# Editing a nanobody against the antitoxin HigA

HigA from Bacteroidales is the antitoxin of a bacterial toxin–antitoxin pair. Our binder is a 116-residue nanobody, with three binding loops called CDR1, CDR2 and CDR3.

The target, possibly one domain of the protein: MNTQTRHFFDPAKLPAVYHPGETLYEKLQEMGMEVKEFATKISIPEEVIVSVIKGQGSITPKMAETFEMITKIPAYMWLRHQKSYDDFIARKKTSL

The starting nanobody: EVQLVESGGGLVQAGGSLRLFCAASGFPVRYYTMAWLRQAPGKRREWVALINSAGVTEYADSVKDRFTISRDNAKNTVSLQMNSLKPEDTAIYFCARVRRSLPNLWGQGTQVTVSS

Backbone model:
């Protein structure tokens, strides 16, 4: 019997694999907003928003400002998450 | 209603292979980080493999190079190919949707038993 079994799952131990587009998608679902509707409201082409939710496109500073207007998640938090993800990908690429 | 259902578990001899499947309903797996976790008797639940929305994968050191996570967006499923199985891999395996802060959805699990 293992007497040192942990009581709970600790998400801080997961690799930083999450793309910030996953957060955008979840927020739009919470708000009941379609991706097409969102893209129209912020005047960004739908295909750019779709690329972000698929984890392929990056959130730029201009995008982060418009995301804040609709989602109420501060622009700096979008950019921090994008930076953290980019750093993770860069480290994964150079890891041997 | 959101749901994850694991299948494909069973009894296999050491050195053998097994493929697990996870069927998701109520949400598209393509937009989320999905994971396999496992729990052996008397041990804590541990993560095994992750795949994010872009297809980037990560593995626990104990299974690296033996297990492969994959996703089928059209069928809305996640799979775990397990090769070179060891008795230490014996556990209940869970498929999970992982959020930034908390794992918030997982299935009932599927038993994998590796005999010597």
């Amino acid at each position: 019997m293992n007497t040192q079994t942990r009581h709970f799952f600790d998400p801080a131990k997961l690799p930083a694999v999450y793309h910030p587009g996953e957060t955008l998608y979840e927020k739009l679902q919470e708000m009941g907003m379609e991706v097409k509707e969102f893209a129209t409201k912020i005047s960004i082409p739908e295909e750019v928003i779709v690329s972000v939710i698929k984890g392929q496109g990056s959130i730029t500073p201009k995008m982060a400002e418009t995301f804040e207007m609709i989602t109420k998640i501060p622009a700096y938090m979008w950019l921090r998450h994008q930076k953290s993800y980019d750093d993770f990908i860069a480290r994964k690429k150079t890891s041997l | 209603e959101v749901q994850l259902v694991e299948s494909g578990g069973g009894l296999v001899q050491a050195g053998g292979s097994l493929r697990l499947f996870c069927a998701a309903s109520g949400f598209p797996v393509r937009y989320y980080t999905m994971a396999w976790l496992r729990q052996a008797p008397g041990k804590r639940r541990e993560w095994v493999a992750l795949i994010n929305s872009a297809g980037v994968t990560e593995y626990a050191d104990s299974v690296k190079d033996r297990f492969t996570i994959s996703r089928d967006n059209a069928k809305n499923t996640v799979s775990l190919q397990m090769n070179s199985l060891k008795p230490e891999d014996t556990a209940i395996y869970f498929c999970a949707r992982v959020r930034r802060s908390l794992p918030n959805l997982w299935g009932q699990g599927t038993q994998v038993t590796v005999s010597s």

The site is mostly helical. It includes the target's early stretch from F9 to Y18, a helix carrying E22, Y25 and E26, a patch around K54, and a late helix with Y85, F88, I89 and K92. Numbering is sequential along each chain and follows no antibody scheme.

Nothing here is measured: every structure and outcome is a prediction. Each mutant is compared with the parent, meaning the best design so far, and all edits are to the nanobody.

## A54N + E58F + P103I

In CDR2, A54 touches target G55, while E58 lies against target P15 and F88 and forms a salt bridge with K92. In CDR3, P103 touches target F9. Does this mutant hold on as well as the parent?

No, it is predicted to hold on far less well. No reliable bound structure emerges, so there are no new contacts to tell us which edit matters.

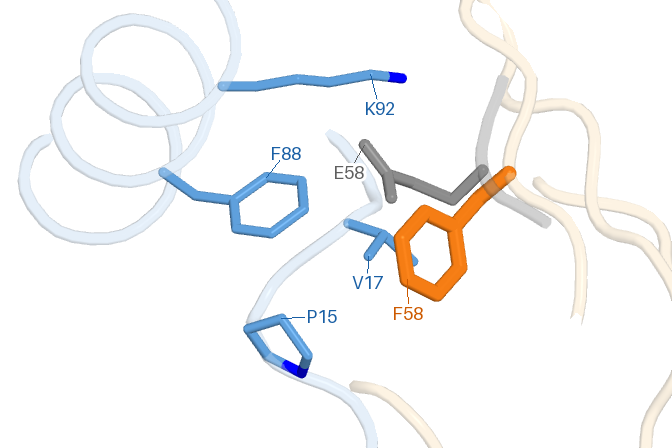
E58F near target P15, F88 and K92, with the old side chain gray, the new one orange and target residues blue. Here and below, any dashes link polar atoms that lie close in one sampled model; the description keeps to bonds found in a majority of the models.

## R30E + Y32R + R100P

In CDR1, R30 sits near the like-charged target K54, and Y32 rests on target Y25 and E26. CDR3's R100 only grazes target Y18. Does this mutant bind more tightly?

Yes, predicted binding is tighter, and it becomes the parent. E30 forms a salt bridge with target K54, R32 forms one with E26, and P100 settles against Y18. The binder's Y31 also reaches K54. Trading repulsion for attraction probably helps, though the edits are not tested separately.

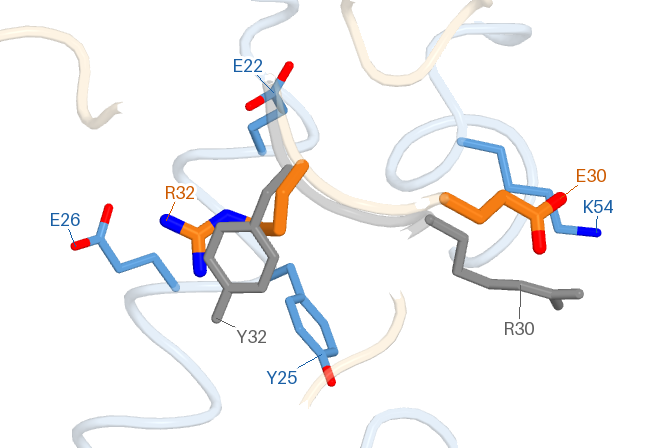
Y32R and R30E with target E22, Y25, E26 and K54.

## Y31W + T33G + A54V

CDR1's Y31 lies against target Y25, I53 and K54. Nearby, T33 touches target Y18 and hydrogen-bonds to E22 through both side chain and backbone. A54 meets target G55. Is binding enhanced?

No, predicted binding is greatly diminished, with no dependable pose. Glycine removes the threonine hydroxyl, and the two larger residues may crowd the surface.

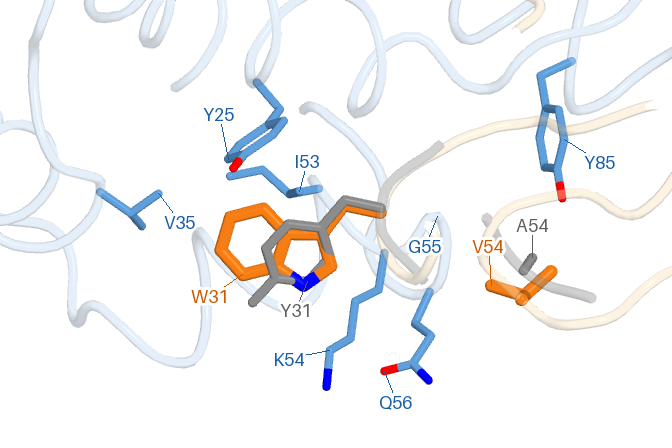
Y31W and A54V with target Y25, I53, K54 and G55.

## Y31F + N52H + S101A

Y31 covers target Y25, I53 and K54. CDR2's N52 hydrogen-bonds to target Y85 and the backbone of V17, while CDR3's S101 has no lasting contact. Does the mutant keep its grip?

No, its predicted grip is much weaker, and the nanobody shifts. F31 keeps the tyrosine's partners and adds target V50. H52 leans on target F88, which the binder's V56 leaves, and A101 stays free. The loss of N52's hydrogen bonds is a plausible cause.

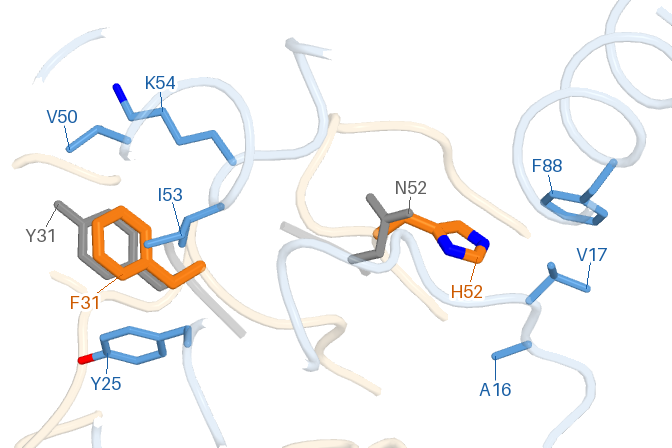
Y31F and N52H with target V17, Y25, V50, I53, K54 and F88.

## Y31E + T33N

These edits replace the ring beside target Y25, I53 and K54, and the threonine bonded to target E22. Is binding tighter?

No, it is predicted to be far weaker, and no convincing complex forms. Glutamate is probably a poor substitute for a ring on this largely nonpolar patch, and asparagine may not reproduce threonine's bonding geometry.

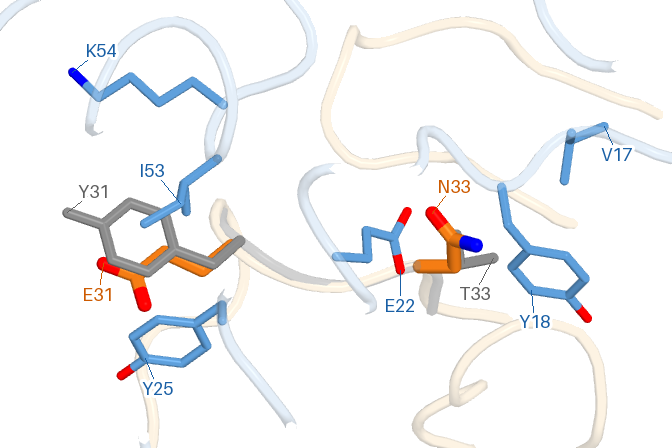
Y31E + T33N laid onto the parent's pose, with target Y18, E22, Y25, I53 and K54.

## R32Q + L102I

R32 forms a salt bridge with target E26, and CDR3's L102 has no regular partner. Do these edits enhance binding?

No, predicted binding is essentially unaltered, and the parent stays. Q32 rests on target Y25. In CDR3, I102 touches target E26, S101 hydrogen-bonds to it and V98 reaches F9, while R99 loses its backbone bond to Y18. The gains may offset the losses, so the bridge from position 32 looks replaceable.

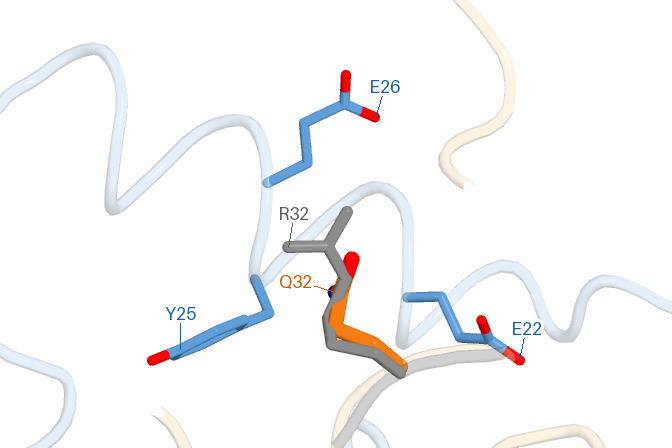
R32Q with target E22, Y25 and E26.

## L50A + A54E + R99I

CDR2's L50 just brushes target V17, and A54 touches target G55. R99 has a salt bridge to target E26 and a backbone hydrogen bond to Y18. Does the mutant hold on as well?

No, its modelled hold is far poorer, with no trustworthy pose. Isoleucine cannot pair with a negative charge, which may contribute, but either CDR2 edit could also be responsible.

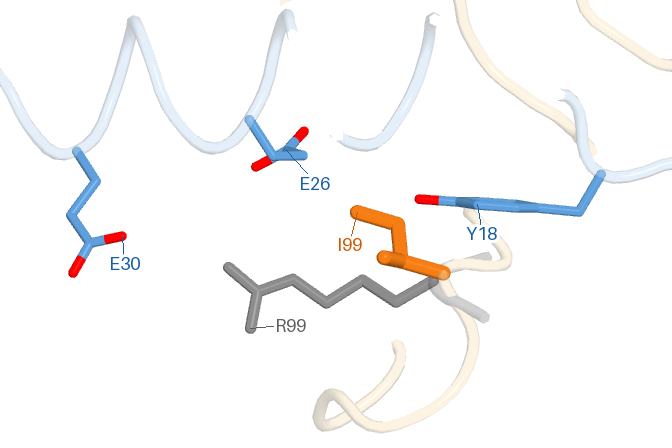
R99I with target Y18 and E26.

## T57S + V98L

CDR2's T57 hydrogen-bonds to target K92 through its backbone, and V98 sits against target Y18. Does this pair bind more tightly?

No, predicted binding is weaker. Yet S57 keeps the bond, and L98 keeps target Y18 while adding F9. The contacts do not explain the decline.

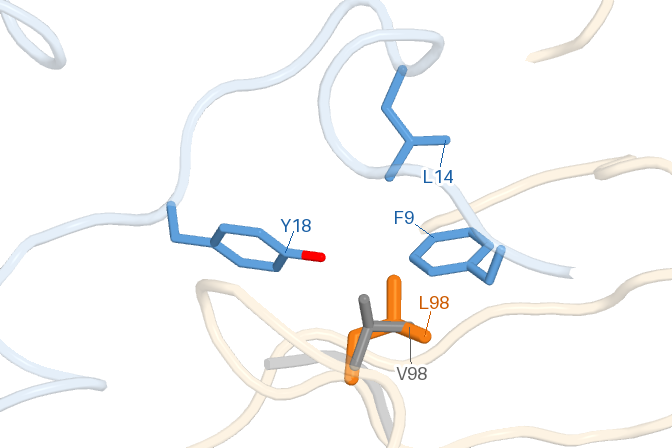
V98L with target F9, L14 and Y18.

## L50Y + N52R + S101G

L50 skims target V17, N52 bonds to target V17 and Y85, and S101 has no steady partner. Is binding enhanced?

No, it drops sharply in the prediction, and the nanobody finds no settled position. Arginine is probably too long to make asparagine's hydrogen bonds, and a tyrosine alongside may add crowding.

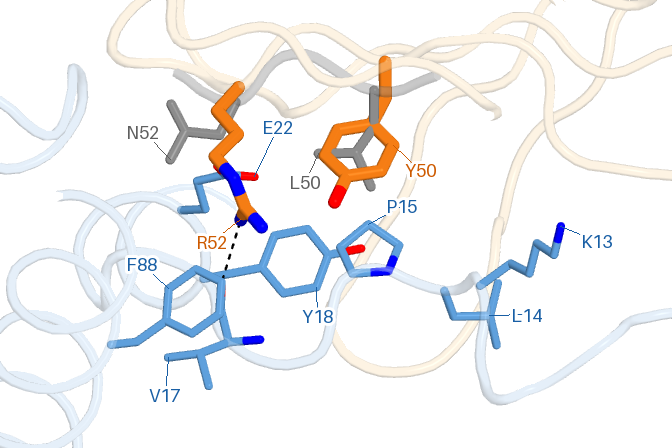
N52R and L50Y with target P15, V17, E22 and F88.

## L50D + T57V

L50 makes slight contact with target V17, and T57's backbone bonds to target K92. Does the mutant hold on as well as before?

No, it is expected to hold on less well. D50 touches target A16 and V57 keeps the backbone bond, but the pose shifts. The binder's W106 gains target F9, while T33 and R99 lose contacts with Y18. A charge may be unwelcome beside this nonpolar stretch.

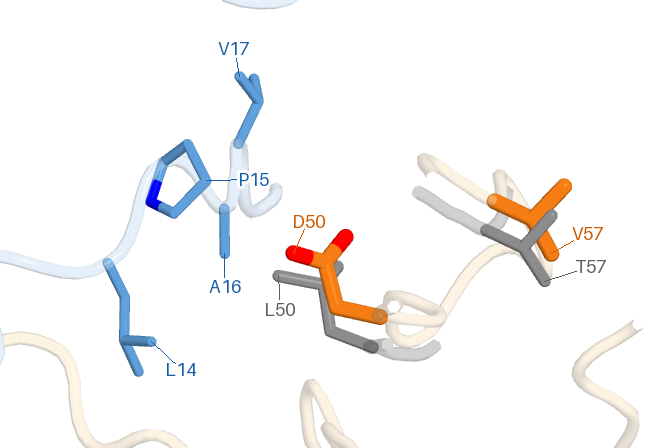
L50D and T57V with target L14, P15, A16 and V17.

## L50Q + R99A

Here the leucine near target V17 changes together with the arginine that links target Y18 and E26. Is binding tighter?

No, computed binding is weaker. In a shifted pose, Q50 meets target P15 and A16, A99 hardly reaches Y18 or E26, and the binder's V56 leaves F88. The binder's S101 and L102 pick up hydrogen bonds to E26, apparently too little to compensate.

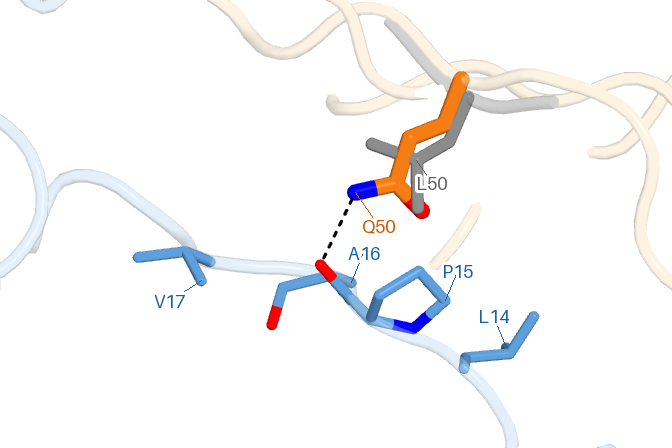
L50Q with target L14, P15, A16 and V17.

## R32H + E58L

Both original residues form salt bridges, R32 with target E26 and E58 with target K92. Is binding enhanced?

Yes, predicted binding is enhanced, and this is the new parent. H32 rests on target Y25, and L58 lies against F88 and K92. The binder's S101 and L102 hydrogen-bond to target E26, while R99 loses its bridge there and V56 leaves F88. Leucine may suit the aromatic ring and the lysine's hydrocarbon stem, though it cannot be credited alone.

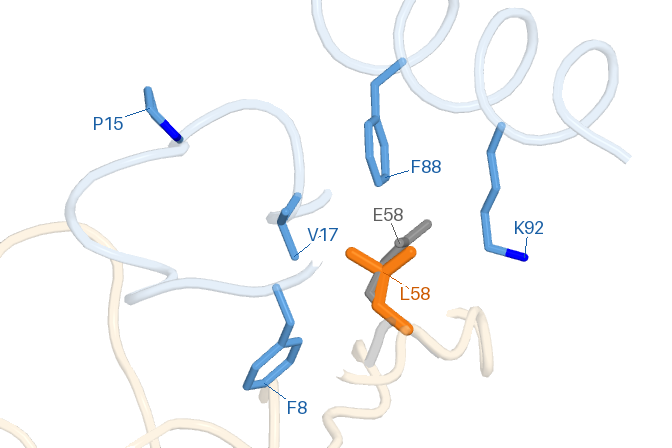
E58L with target P15, V17, F88 and K92.

## H32R + V56L + Y59E

H32 touches target Y25. In CDR2, V56 touches target I89 and K92, and Y59 has no persistent contact. Does this mutant hold on as well?

Yes, it is predicted to hold on even better, and it becomes the parent. The pose shifts, and R32 now lies along target Y25 with salt bridges to both E22 and E26. L56 covers target F88 and I89, while E59 stays free.

The binder's framework W47 gains a hydrogen bond to the backbone of target F9, L58 reaches P11 and V98 reaches A12, although S53 lets go of E22. Better charge pairing and the longer leucine may both help.

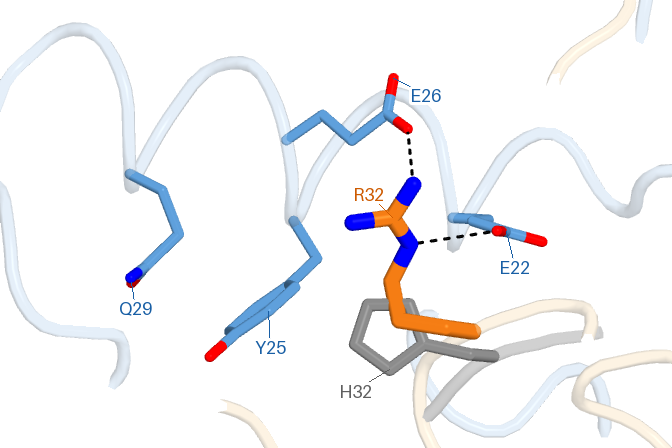
H32R with target E22, Y25, E26 and Q29.

## T33I + N52T

T33 touches target Y18 and bonds to E22, and N52 bonds to target V17 and Y85. Does this mutant bind more tightly?

No, predicted binding is far weaker, with no credible pose. Isoleucine lacks a hydroxyl and threonine is shorter than asparagine, so both polar anchors are probably disrupted.

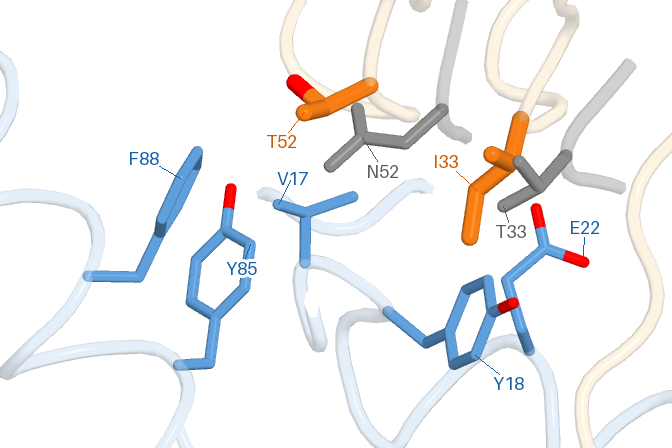
T33I and N52T with target V17, Y18, E22 and Y85.

## V98I + P100S

V98 sits against target A12 and Y18, and P100 against target K13, P15 and Y18. Is binding enhanced?

No, modelled binding is greatly diminished. Both new residues make only glancing contacts as the pose shifts. The framework gains contacts with target F9, K13 and L14, but the binder's R32 loses E22 and T33 loses Y18. The rigid proline and compact valine may be what seats CDR3.

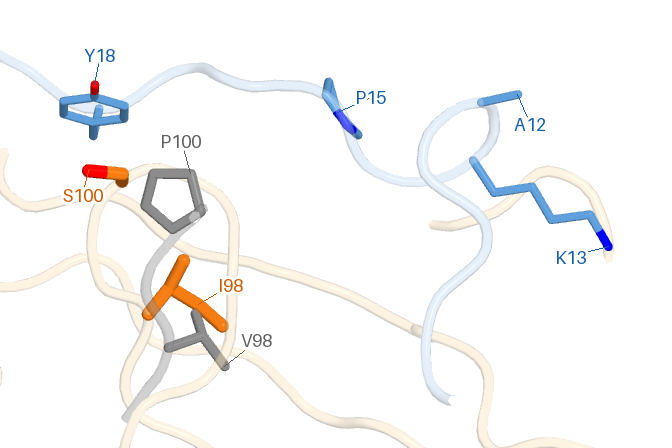
P100S and V98I with target A12, K13, P15 and Y18.

## N52P + L58Q + R99E

N52 bonds to target V17 and Y85, L58 touches target P11 and K92, and R99 again links target Y18 and E26. Does the mutant keep its hold?

No, its predicted hold is far weaker, in a different pose. P52 scarcely meets target E22, and Q58 touches P15. E99 pairs with target R6 but sits near the like-charged E26. Lost hydrogen bonds and repulsion probably both contribute.

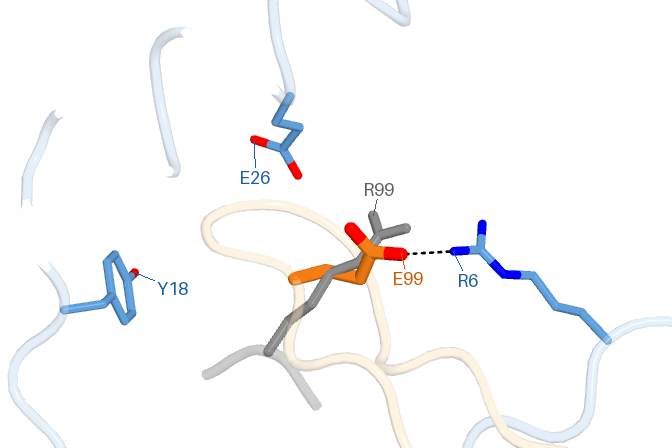
R99E with target R6, Y18 and E26.

## Y31F + R99D

Y31 lies on target Y25, I53 and K54, and R99 bonds to target Y18 and pairs with E26. Is binding tighter?

No, it is computed to be far weaker. F31 keeps the same partners, but D99 puts a negative charge beside target E26. As the pose shifts, the binder's R32 loses its E22 bridge and its packing against E26, while S53 regains E22. Repulsion is the likelier cause, though Y31F is never tested alone.

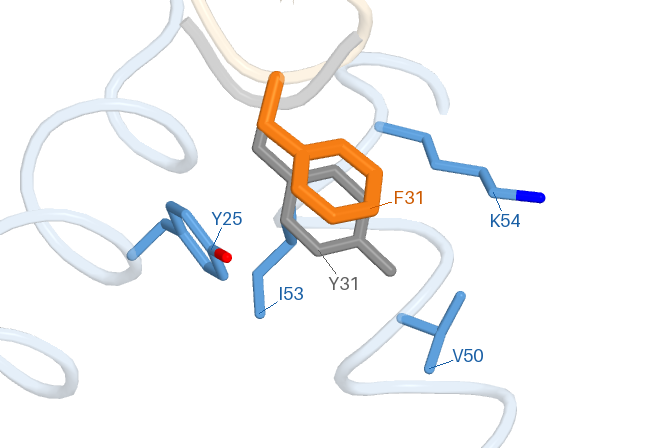
Y31F with target Y25, V50, I53 and K54.

## What HigA wants from a binder

The best design carries R30E + Y32R + V56L + E58L + Y59E + R100P. It has a confidently modelled interface and is predicted to bind far better than the start.

Its sequence: EVQLVESGGGLVQAGGSLRLFCAASGFPVEYRTMAWLRQAPGKRREWVALINSAGLTLEADSVKDRFTISRDNAKNTVSLQMNSLKPEDTAIYFCARVRPSLPNLWGQGTQVTVSS

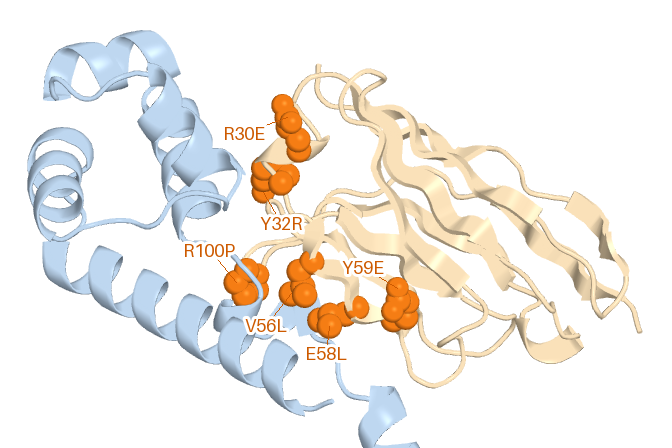
The final complex, with the target pale blue, the binder pale orange and side chains that differ from the start as orange spheres.

The predictions favor matched charges: binder E30 facing target K54, and binder R32 and R99 facing the acidic helix that carries E22 and E26. Position 32 has some latitude, since glutamine and histidine both appear in mutants that hold their own or improve.

They also favor keeping binder T33 bonded to target E22, and N52 bonded to target V17 and Y85. Around these polar anchors, the favored residues supply packing: binder Y31 on target Y25 and I53, leucines at 56 and 58 against the late helix, and L50, V98 and P100 along the stretch from target P11 to Y18.

The predictions argue against an acid at binder position 99, polar residues at 50, and larger residues at 54 or 98. Every mutant that replaces Y31, T33 or N52 fares far worse, too. Because all edits come in groups, these preferences are inferences from combinations.